# Fitting a nanobody to a bacterial thioesterase domain

Our target is a bacterial thioesterase domain-containing protein: MPATDFVDDLGIQPRGFIDGNYVIELEINPRHLNVGGIVHGGVICSLLDTALARSFFYALPGKQLSAATLEMKVNFLGSAKEGILKASGRVVNRTKRTAYVEGLVENGQGRVLARGSATMMLFEESRVR

Our starting binder is this nanobody: QVQLQESGGGLVQAGGSLRLSCAASGRTLFLAVMGWFRQAPGKEREFVAAISFFGGVKKYVDSVKGRFTISRDNSKNTVYLEMNSLKPEDTAVYYCGAAENDLDAFERGEPDFYWGQGTQVTVSS

The site is a patch of target strands and neighboring loops. On the target, hydrophobic L104 lies among small residues such as S88 and G103 and charged ones such as K86, E106 and R115, with a loop through Q109, G110, R111 and V112 alongside. The nanobody reaches this surface with all three binding loops, CDR1, CDR2 and CDR3.

Every structure here is computed, and every verdict on binding is a prediction from that modeled interface rather than a measurement. Numbering is sequential along each chain, not by an antibody scheme. Mutations are always in the binder, and each mutant is compared with the best design so far, the baseline.

## 1. F53R, F54Y, D102G

Under F53R, F54Y and D102G, predicted affinity goes down. In the baseline, both CDR2 phenylalanines rest against target L104, while D102 in CDR3 forms a salt bridge with target R111. The mutant cannot be placed reliably, so we can only infer a cost from making that patch more polar or removing the charge pair.

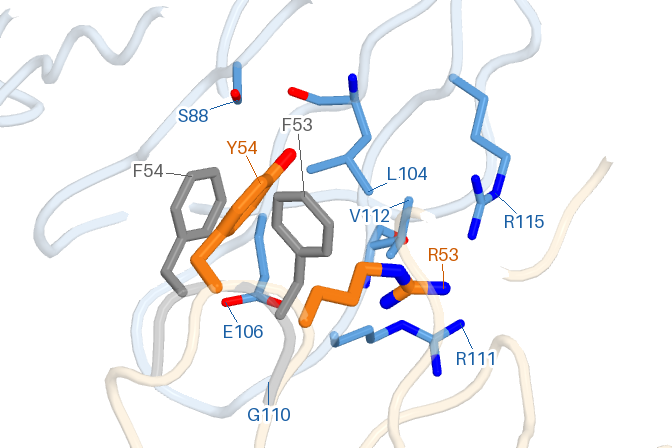
F54Y and F53R are overlaid on the baseline pose near target L104 and E106, with old side chains gray, new ones orange and target residues blue. Each close-up shows one of several predicted models, with close polar atoms joined by dashes; the text follows the consensus of the predictions, so the two can differ.

## 2. N101V

If we make N101V, the binder is expected to bind worse. N101, in CDR3, lies against target V112, pairs backbones with it, and hydrogen-bonds to target R115. Valine has no polar side-chain group and branches close to the backbone. Either feature could disturb this arrangement, though the mutant's pose is uncertain.

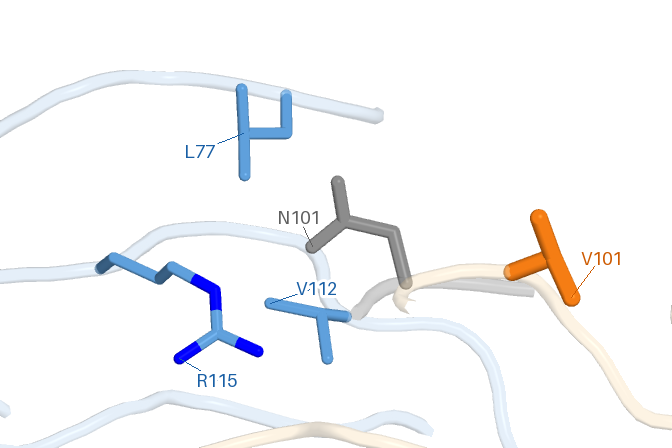
N101V is overlaid on the baseline pose near target L77, V112 and R115.

## 3. L31R, S52L, E100N, L103V

As for L31R, S52L, E100N and L103V, this mutant is predicted to bind more loosely. Binder L31 grazes target R115, to which binder E100 makes a backbone hydrogen bond; binder S52 and L103 sit by target G110. No dependable pose emerges. Putting arginine beside arginine may be unfavorable, but we cannot separate the four mutations.

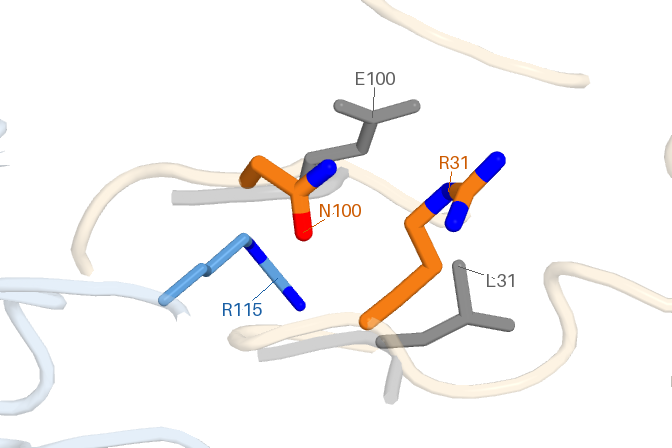
E100N and L31R are overlaid on the baseline pose near target R115.

## 4. N101Y

Now we change the binder by N101Y, and modeled binding is impaired. The asparagine's contacts with target V112 and R115 give way to an unsettled pose. Tyrosine can hydrogen-bond, but at a much longer reach. Taken with valine, this suggests a preference for a compact polar side chain.

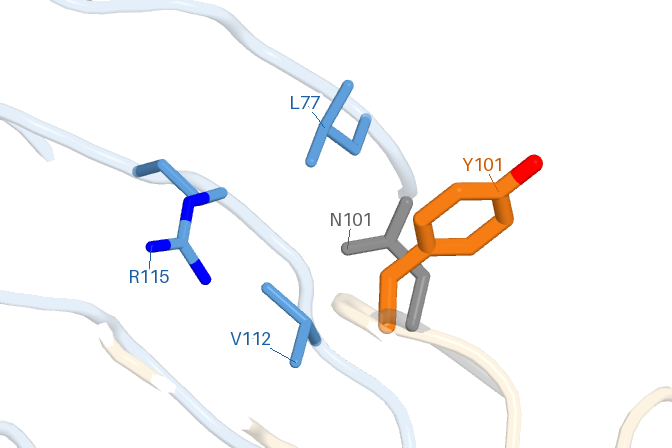
N101Y is shown with target L77, V112 and R115.

## 5. S52R, F53Y, E100F, N101K

For the mutant with S52R, F53Y, E100F and N101K, computed affinity is lower than the baseline's. A long arginine replaces a serine that only skims target E106 and G110, and lysine brings positive charge toward target R115. Crowding and repulsion are plausible, but we have no trustworthy pose to check.

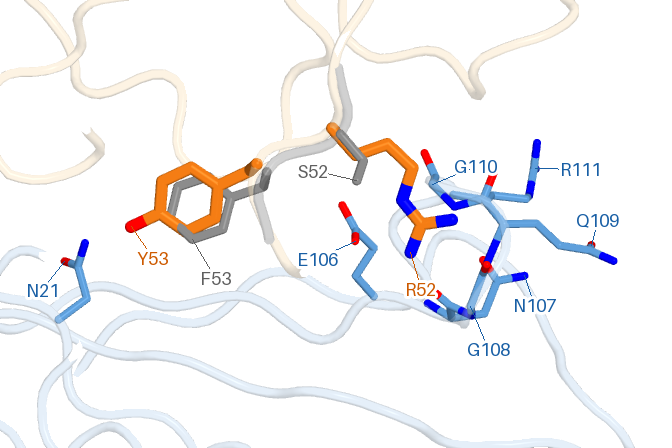
F53Y and S52R are overlaid on the baseline pose near target E106 and G110.

## 6. A32Q, S52Y, N101F

Under A32Q, S52Y and N101F, predicted affinity falls. A32 in CDR1 and S52 in CDR2 are small residues just within reach of target E106, and their replacements may not fit. Phenylalanine also removes the polar amide beside target R115. Where this mutant would sit is unclear.

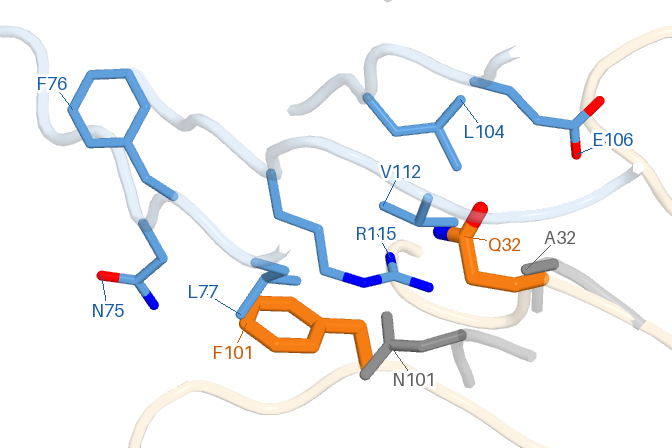
N101F and A32Q are overlaid on the baseline pose near target E106, V112 and R115.

## 7. L29N, F30H, D102E, L103I

If we introduce L29N, F30H, D102E and L103I, we expect poorer binding. F30 in CDR1 covers the target strands around G103 and L104, with binder L29 at the fringe. Making both more polar may weaken that cover. The pose is unresolved, however, and the conservative CDR3 changes could also matter.

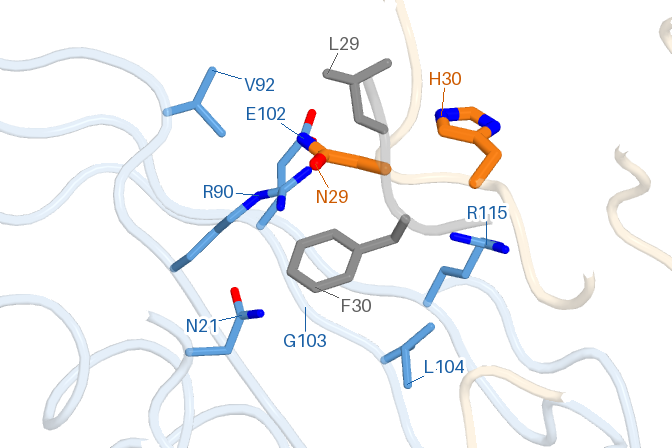
F30H and L29N are overlaid on the baseline pose near target R90, E102 and L104.

## 8. F30W, F53A, F54I, L103I

As for F30W, F53A, F54I and L103I, this mutant is predicted to bind more tightly, and becomes our baseline. The pose shifts. W30 lies over target E102, G103 and L104, while A53 keeps only glancing contacts. I54 retains most of the phenylalanine's footprint and makes a backbone hydrogen bond to target E106. I103 pairs backbones with target Q109.

Elsewhere, binder L31 settles against target L104, and binder S52 hydrogen-bonds to target E106. Binder D73 no longer sits near the like-charged target D19, although binder E100 loses its bond to target R115. Trimming CDR2 may let its neighbors approach, but the credit belongs to the whole set.

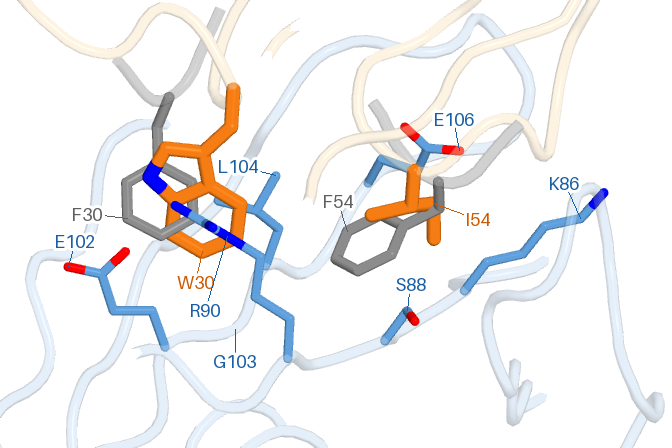
F54I and F30W are shown near target S88, L104 and E106, with the old binder overlaid on the new pose.

## 9. L31N, A53F, A105P

We change the binder by L31N, A53F and A105P, and predicted binding is severely impaired, with no clear pose. L31N removes hydrophobic contact with target L104 and R115. A53F restores a ring that fits the starting design but may crowd the shifted one. Binder A105 has no stable contact, though proline could reshape CDR3.

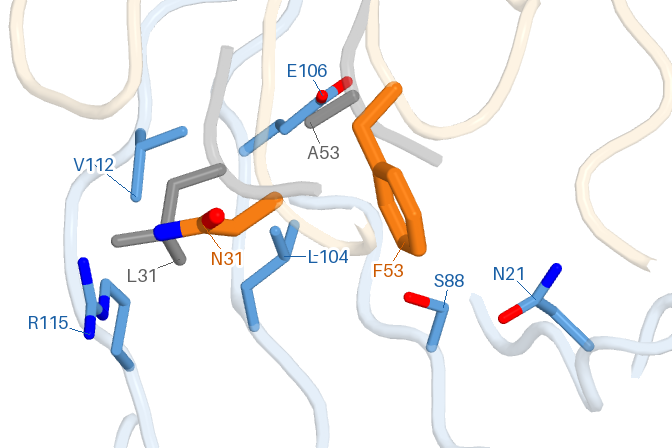
A53F and L31N are shown with target L104, E106 and R115.

## 10. I54L

For I54L, computed affinity is lower than the baseline's. Leucine touches the same target residues, but the pose shifts and the backbone hydrogen bond to target E106 disappears. Binder W30 loses target L104 and binder S52 loses target G110. New contacts, including binder A53 against target L104, apparently do not compensate.

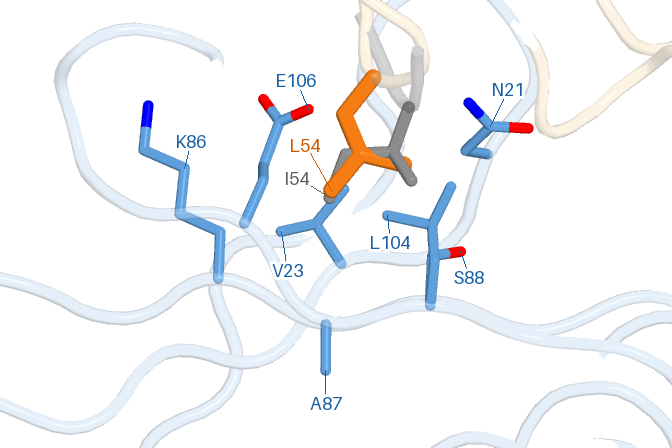
I54L is shown with target K86, S88, L104 and E106.

## 11. A53L, D102R, I103S

Under A53L, D102R and I103S, predicted affinity drops sharply. D102R turns a salt bridge with target R111 into potential repulsion. A53L adds bulk near target L104, and I103S shrinks a residue whose backbone pairs with target Q109. With the mutant's placement uncertain, any of these could contribute.

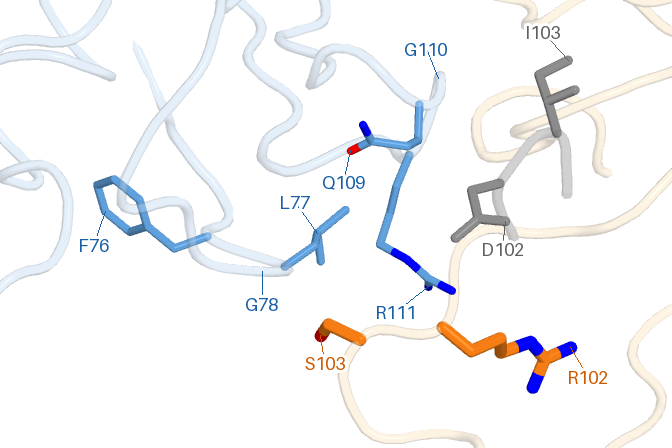
D102R and I103S are overlaid on the baseline pose near target Q109, G110 and R111.

## 12. S52K

If we make S52K, the binder is expected to bind far worse. Serine hydrogen-bonds to target E106 and nestles against target G110. You might think lysine would welcome that glutamate, yet no convincing pose forms. The likely reading is that space matters more here than complementary charge.

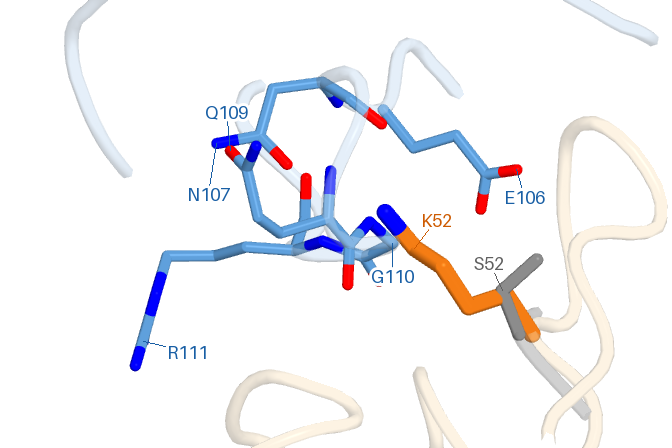
S52K is overlaid on the baseline pose near target E106 and G110.

## 13. T28L, G55H, N101W, D102E

Turning to T28L, G55H, N101W and D102E, the prediction is much looser binding. In this baseline, T28 has no lasting contact, G55 and N101 only brush the target, and D102 pairs with target R111. Every replacement is larger, so crowding is possible, but there is no reliable pose to confirm it.

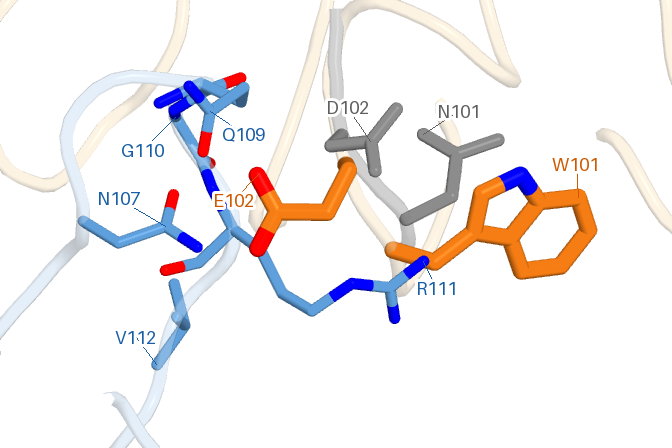
D102E and N101W are overlaid on the baseline pose near target Q109, G110 and R111.

## 14. G56S

We change the binder by G56S, and modeled binding is enhanced, so we carry it forward. This CDR2 glycine makes backbone hydrogen bonds to target K86 and E106. Serine instead leans against that lysine and hydrogen-bonds to the glutamate. A small hydroxyl side chain seems to add contact while suiting these charged neighbors.

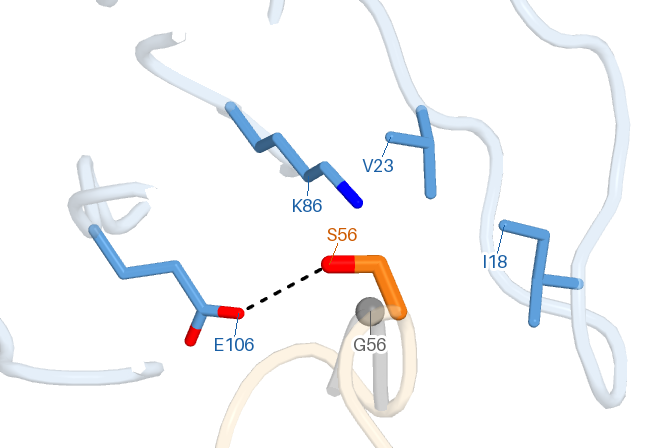
G56S is shown with target K86 and E106.

## 15. I54L

For I54L, now alongside S56, predicted affinity is lower than the baseline's. This time leucine keeps the backbone bond to target E106 and adds contact with target K86. But the pose shifts: despite other gains, binder K58 loses its salt bridge to target D19, binder L31 its packing against target R115, and binder D102 its contact with target Q109.

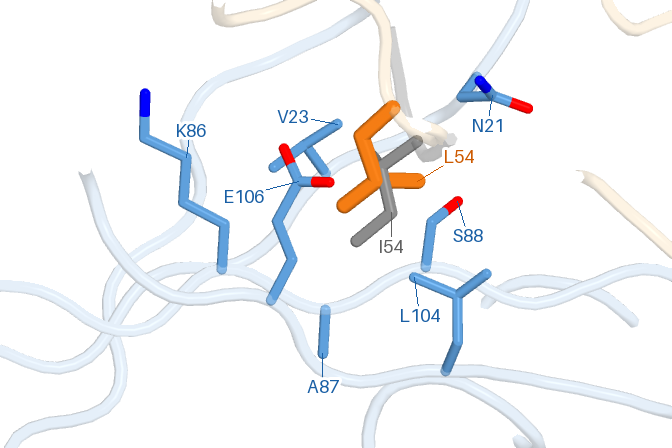
I54L is shown with target K86, A87, L104 and E106.

## 16. I54L, D104R, F113L

Under I54L, D104R and F113L, predicted affinity goes up, and we keep all three. L54 makes the same contacts as in the previous mutant, with the same losses elsewhere. Binder L29 now meets target R115, and binder W30 spreads onto target S88 and G89.

Since I54L alone is unfavorable, the CDR3 mutations presumably matter, but their own contacts do not explain how. Binder position 104 goes from grazing target Q109 to sitting near the like-charged target R111, and position 113 has no stable contact before or after.

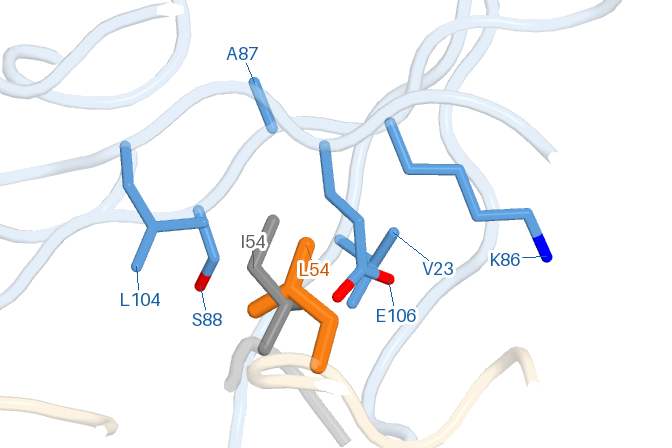
I54L is shown with target K86, S88, L104 and E106.

## The resulting design and what the target favors

Our best design, predicted to bind far better than the start, carries F30W, F53A, F54L, G56S, L103I, D104R and F113L: QVQLQESGGGLVQAGGSLRLSCAASGRTLWLAVMGWFRQAPGKEREFVAAISALGSVKKYVDSVKGRFTISRDNSKNTVYLEMNSLKPEDTAVYYCGAAENDIRAFERGEPDLYWGQGTQVTVSS

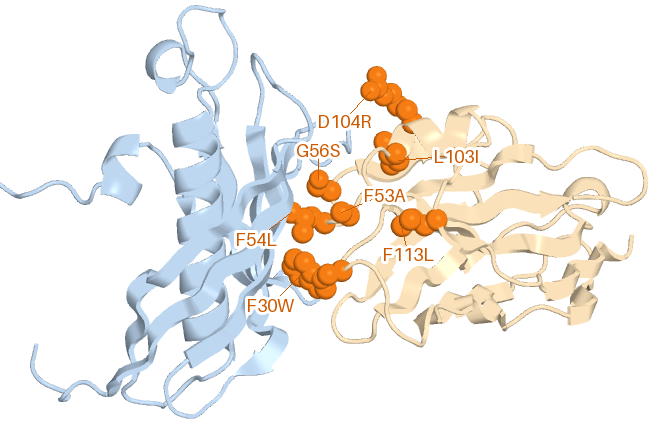
The whole final complex shows the target in pale blue, the binder in pale orange, and side chains that differ from the start as orange spheres.

So what does this target want? The predictions favor hydrophobic cover around target L104, supplied by an aromatic W30, aliphatic L31 and L54, and a small A53. Whether leucine or isoleucine suits position 54 appears to depend on the accompanying mutations. Beside target E106, they favor small hydrogen-bonding residues, the binder's S52 and S56. In CDR3, they favor a compact polar N101 by target V112 and R115, an acidic D102 by target R111, and an aliphatic I103 with its backbone paired to the target loop.

They disfavor lysine at binder position 52, and valine or tyrosine at 101. Less certainly, because these changes come in groups, they also argue against other bulky residues at 52, polar replacements at 30 and 31, and removing or reversing the charge at 102.